The binder covered a stretch of β-sheet, together with a neighbouring loop and parts of the flanking helices, on a NUDIX domain-containing protein from Cellulomonas. This surface mixed valine and leucine side chains with polar and charged groups. The starting design was a 90-residue minibinder.

Target sequence: MPHVTNPQRGVRVSAHVLCLERGRALLTRRRGSHGLAWTLPGGPLDFGEGPADAARREVLQSTGFVVEVGALLGVDSSRGSGTAPIGRRGPTDLHLLKVVYAARVMGNLVVDDVTAWGSGAEWVDLGSLMDGRRVELVDTALAWAWSAVPV

Starting binder sequence: MREVRRSHRVRRSSDLSDDEAYALAAALLRELKRQGRDDDPFVRSLLDHVEEYDAQGRPRFGEPELSEEEIRRFRRFLDSYFDRHFDAAR

All structures and binding outcomes described here were computed, and none was measured. At each step, mutations were made in the template, meaning the best design so far, and the variant was compared with it.

## Step 1: positions 9 and 24

Mutating Arg9 to Lys and Leu24 to Phe was predicted to weaken binding greatly. Binder Arg9 had hydrogen-bonded to the backbone of target Leu73 and rested against Trp144, while Leu24 had grazed target Leu97 and Val99. The variant could not be placed reliably on the target, leaving the cause unresolved, and it was discarded.

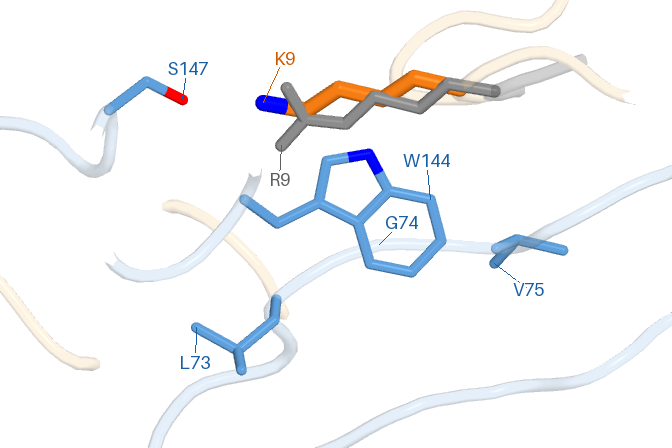
Arg9 to Lys is shown near target Leu73 and Trp144, with the old side chain gray, the new one orange and target residues blue. Each close-up shows one of several predicted models, with close polar atoms joined by dashes; some don't hold up in repeat predictions, and the text doesn't count them.

## Step 2: positions 20 and 30

Glu20 to Tyr with Arg30 to Ile ranked far lower and was not kept. Glu20 had hydrogen-bonded to target Ser77 and His95 while lying against Val11 and Leu97, and Arg30 had touched target Gly48. No dependable complex emerged. A bulky ring may have fitted the glutamate's polar site poorly, although the two mutations were not separated.

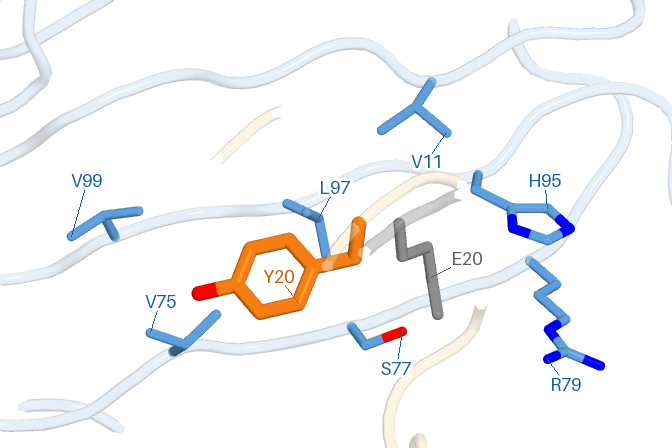
Glu20 to Tyr is overlaid on the template's pose near target Val11, Ser77, His95 and Leu97.

## Step 3: positions 81 and 86

With Tyr81 to Phe and Phe86 to Lys, predicted binding was sharply reduced, and the template stayed. The first mutation removed the hydroxyl from a residue hydrogen-bonded to target Tyr101. The second put a charge where a ring had covered target Leu72, Leu73 and Gly74. Either could have contributed, but the variant's placement was too uncertain to tell.

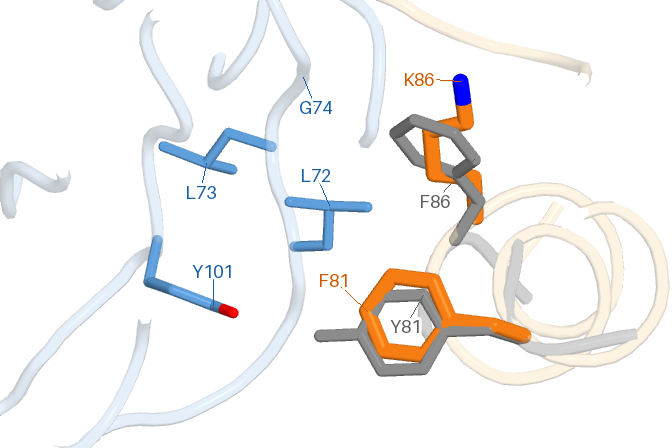
Tyr81 to Phe and Phe86 to Lys are overlaid on the template's pose near target Leu72, Gly74 and Tyr101.

## Step 4: positions 3 and 7

Glu3 to Trp with Ser7 to Tyr was predicted to be strongly deleterious and was dropped. Glu3 had made no stable contact, whereas Ser7 had hydrogen-bonded to target Asp76 and touched Ser78. Tyrosine may have been too large beside the paired binder and target strands, but no reliable complex was obtained, and the tryptophan could not be excluded.

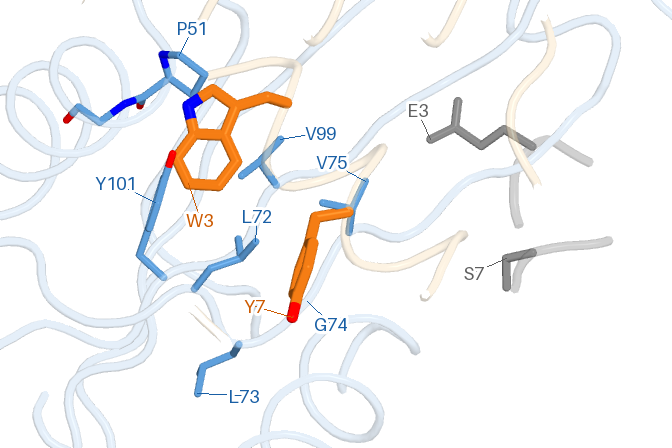
Glu3 to Trp and Ser7 to Tyr are overlaid on the template's pose, with target Pro51, Leu72, Val75 and Tyr101.

## Step 5: positions 28 and 61

Leu28 to Phe with Phe61 to Pro ranked far higher and became the template. In the binder's first helix, Leu28 had contacted target Pro51, and the phenylalanine reached Val99 as well, plausibly filling a hydrophobic space more completely. Loop position 61 lost a marginal contact with target Arg9. The binder also shifted, bringing its Asp54 against target Phe47 and its Glu31 against Pro51, while its Phe82 left target Leu72. Neither mutation was tested alone.

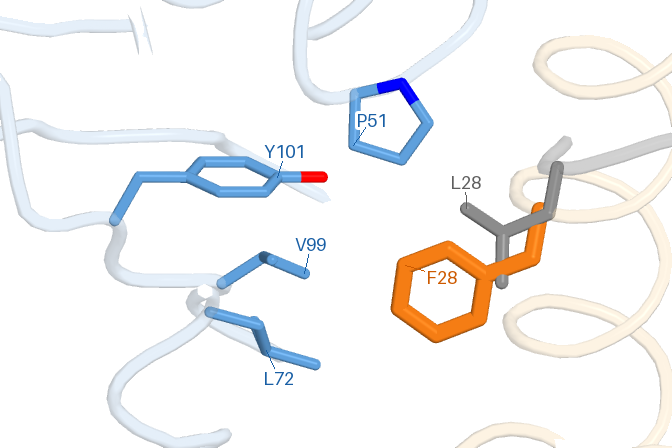
Leu28 to Phe is shown with target Pro51, Val99 and Tyr101.

## Step 6: positions 10 and 19

Val10 to Glu and Asp19 to Glu together greatly reduced predicted binding and were rejected. Val10 had paired its backbone with target Val75 and nestled against Val75 and Ser77, whereas Asp19 had only skimmed the target. The variant had no trustworthy pose. One possible reason was the cost of burying a carboxylate against a nonpolar part of the sheet.

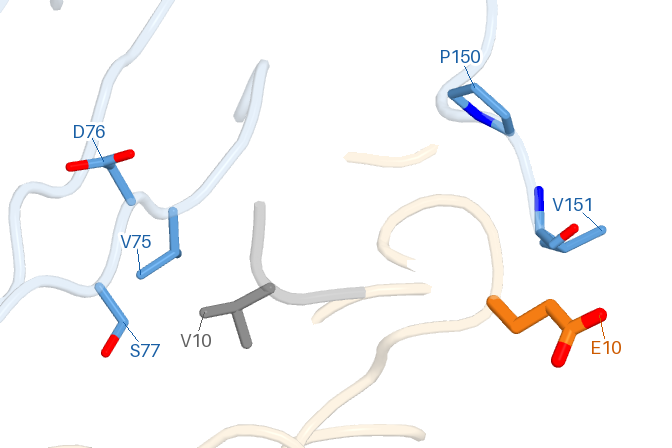
Val10 to Glu is overlaid on the template's pose near target Val75, Asp76 and Ser77.

## Step 7: positions 30 and 34

Arg30 to Tyr with Arg34 to Ala was predicted to strengthen binding, and both were carried forward. Tyr30 kept the contact with target Gly48, whose exposed loop backbone may have suited a flat ring. Ala34 gave up a salt bridge to target Asp53, so that pairing appeared dispensable. Nearby, binder Glu31 gained a hydrogen bond to target Tyr101 but lost packing against Gly50 and Ala52. These mixed changes did not clearly explain the gain.

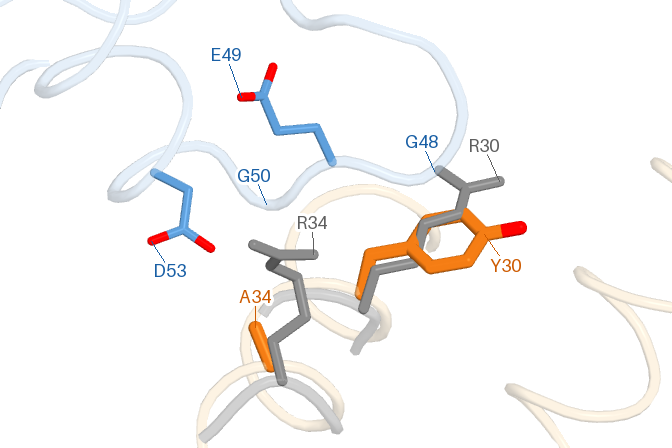
Arg30 to Tyr and Arg34 to Ala are shown with target Gly48 and Asp53.

## Step 8: positions 19 and 86

After Asp19 to Glu and Phe86 to Met, predicted binding was essentially unchanged, and the template was retained. Methionine covered target Leu72 and Gly74 as the ring had, suggesting that a flexible nonpolar side chain sufficed. Position 19 still only brushed target Val11, and its tolerance of glutamate pointed to Val10 to Glu as the likelier problem in step 6.

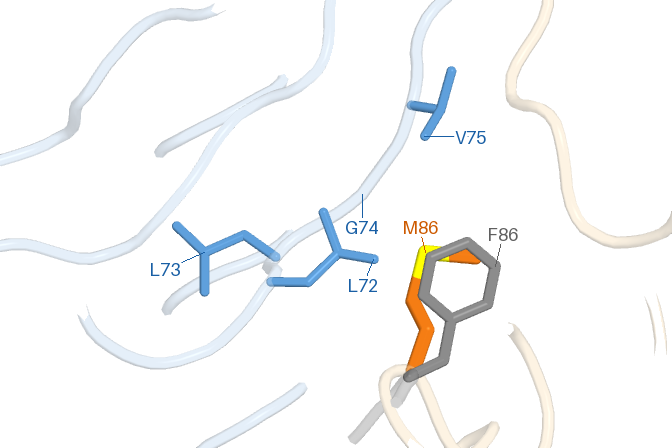
Phe86 to Met is shown with target Leu72 and Gly74.

## Step 9: positions 20 and 65

The variant carrying Glu20 to Arg and Glu65 to Met ranked far lower and was discarded. Arg20 hydrogen-bonded to target His95 but lost the glutamate's bond to Ser77 and its contact with Leu97. The binder moved, and its Ala23 came away from target Val11. Position 65 had no stable contact in either form. Together with step 2, this suggested that the site preferred glutamate to larger aromatic or basic residues.

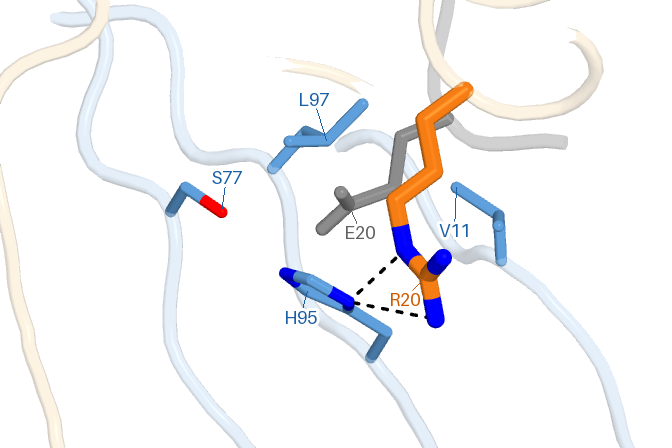
Glu20 to Arg is shown with target Val11, Ser77, His95 and Leu97.

## Step 10: positions 58 and 86

Arg58 to Leu with Phe86 to Leu was predicted to be neutral and was not adopted. Leu86 held on to target Leu72 but no longer reached Gly74, implying that Leu72 was the more important partner. Position 58 formed no lasting target contact before or after.

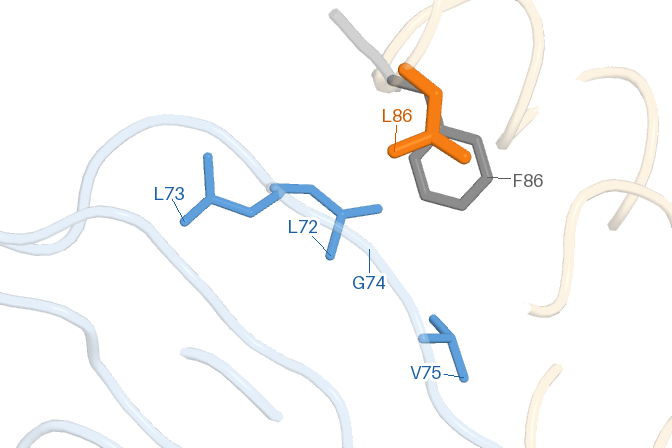
Phe86 to Leu is shown with target Leu72 and Gly74.

## Step 11: positions 9 and 19

Arg9 to Lys and Asp19 to Tyr left predicted binding about the same, so the template stood. Lys9 still lay against target Trp144, although the hydrogen bond to the Leu73 backbone was gone, and Tyr19 remained peripheral. This tolerance of lysine suggested that Leu24 to Phe had caused the loss in step 1, though the template had since changed.

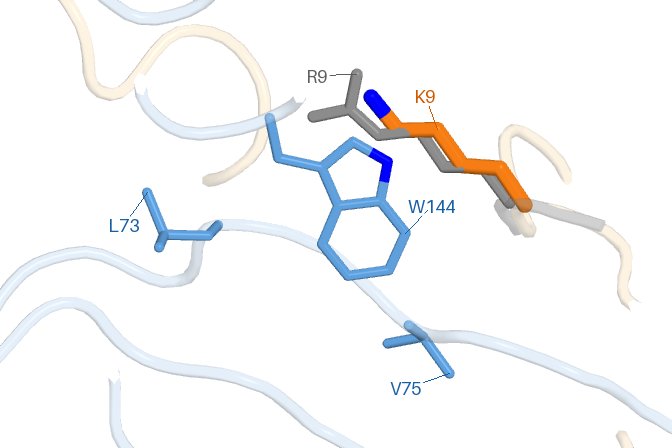
Arg9 to Lys is shown with target Leu73, Val75 and Trp144.

## Step 12: positions 6 and 31

Arg6 to Gln with Glu31 to Arg was predicted to weaken binding and was set aside. Position 6 stayed in light contact with the target strand. Arg31 touched target Ala52 but lost the glutamate's packing against Pro51 and its hydrogen bonds to Tyr101 and the Ala52 backbone. Although target Asp53 was nearby, accepting hydrogen bonds apparently mattered more here than supplying an opposite charge.

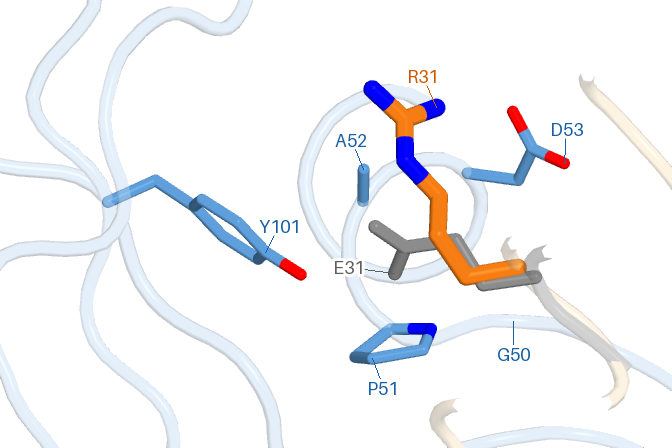
Glu31 to Arg is shown with target Pro51, Ala52, Asp53 and Tyr101.

## Step 13: positions 6 and 58

Arg6 to Gln with Arg58 to Asn ranked about level with the template and did not replace it. Neither position engaged the target closely, and a shift that cost the contacts of binder Ser7 with target Ser78 and binder Arg9 with target Leu73 was tolerated. The result implicated Glu31 to Arg in the preceding step.

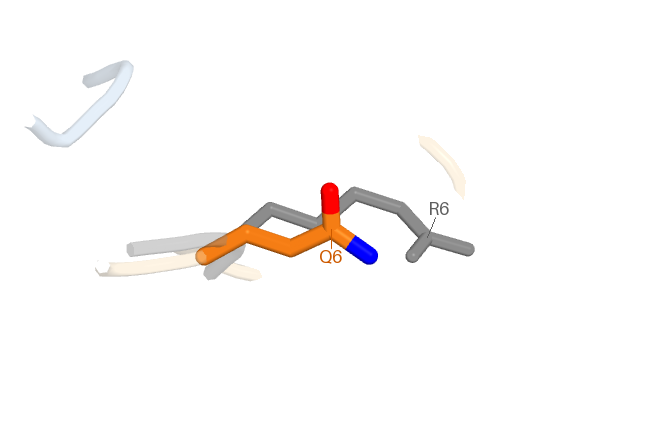
Arg6 to Gln is shown, with no target residue near enough to be drawn.

## Step 14: positions 8 and 9

His8 to Phe and Arg9 to Gly were together predicted to be neutral, and neither was kept. Phe8 preserved the backbone hydrogen bond to target Ser77, whereas Gly9 lost the bond to target Leu73 and most of the contact with Trp144. These strand positions therefore seemed to rely on backbone pairing more than on their side chains.

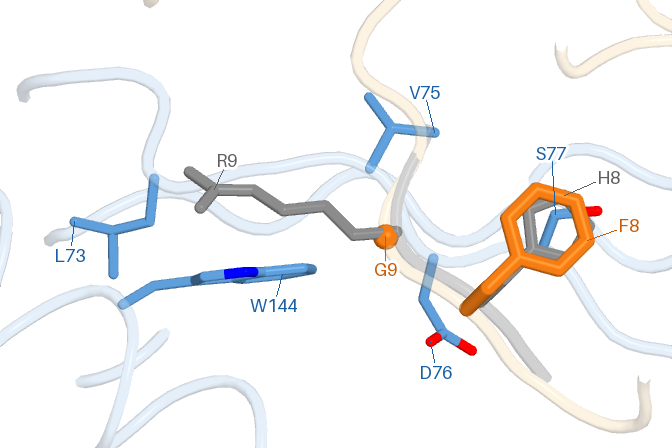
His8 to Phe and Arg9 to Gly are shown with target Leu73, Ser77 and Trp144.

## Step 15: positions 86 and 87

With Phe86 to Leu and Asp87 to Val, predicted binding was improved, and the variant became the template. Asp87 had lacked a stable contact, but Val87 paired its backbone with target Leu72 and settled against Leu73 and Ala148. The binder shifted, its Phe82 meeting target Val75 and its Arg90 forming a backbone hydrogen bond with target Ser147. Leu86 retained target Leu72. Since that leucine had appeared in a neutral variant in step 10, the valine may have helped by anchoring the binder's tail, although it was never tested alone.

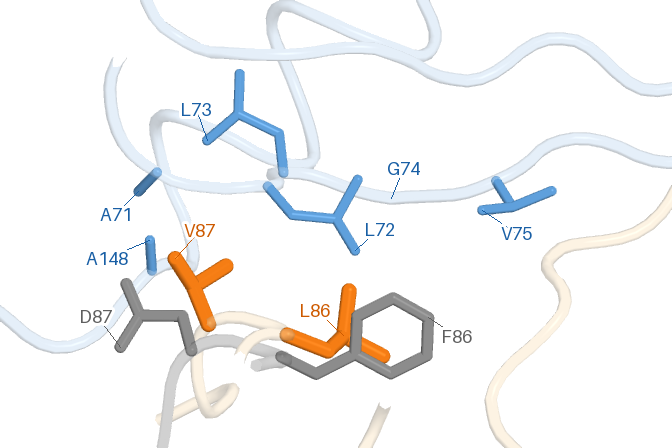
Phe86 to Leu and Asp87 to Val are shown with target Leu72, Leu73 and Ala148.

## Step 16: positions 19 and 61

Asp19 to Glu with Pro61 to Phe made no appreciable difference to predicted binding, and the template was kept. Either acid at position 19 formed a salt bridge with target Arg9, and Phe61 made no steady contact. That the proline could be reverted without penalty pointed to Phe28 as the main source of the gain in step 5.

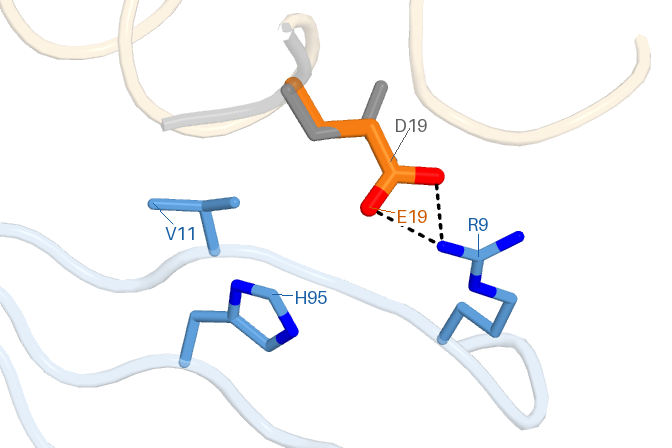
Asp19 to Glu is shown with target Arg9, Val11 and His95.

## The final design and the target's preferences

The best design came from step 15 and ranked far higher than the start, with a confidently predicted interface. It carried Leu28 to Phe, Arg30 to Tyr, Arg34 to Ala, Phe61 to Pro, Phe86 to Leu and Asp87 to Val.

Final binder sequence: MREVRRSHRVRRSSDLSDDEAYALAAAFLYELKAQGRDDDPFVRSLLDHVEEYDAQGRPRPGEPELSEEEIRRFRRFLDSYFDRHLVAAR

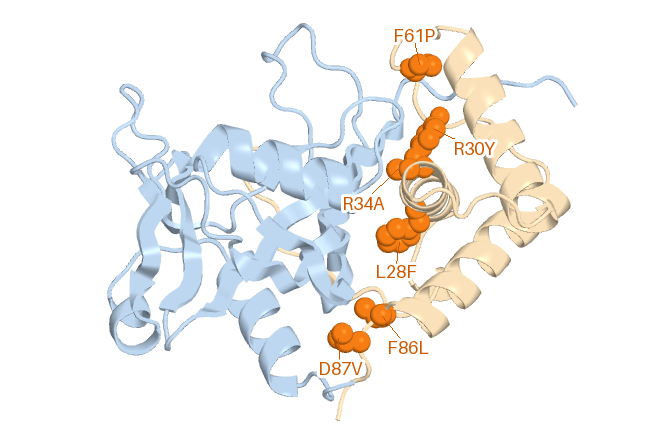
The final complex is shown with the target pale blue, the binder pale orange and the side chains that differ from the start as orange spheres.

The predictions favored a binder whose residues 6 to 10 paired through their backbone with target Val75, Ser77 and Arg79, with a small residue at position 7 and a nonpolar one at 10. On the first helix, they favored phenylalanine at 28 against target Pro51 and Val99, glutamate at 20 for target Ser77 and His95, and glutamate at 31 for the target Ala52 backbone. Tyr30 and Ala34 were favored as a pair. In the tail, the preference was for nonpolar residues at 86 and 87 over target Leu72 and Leu73, with phenylalanine, methionine or leucine all serving at 86. Binder positions 6, 8, 9, 19, 58 and 61 tolerated side-chain changes.

Because mutations came in pairs, the features to avoid were inferred. The predictions argued against a charge at binder position 10, tyrosine or arginine at 20, phenylalanine at 24 and arginine at 31, and less certainly against a bulky residue at 7, lysine at 86 or loss of the Tyr81 hydroxyl.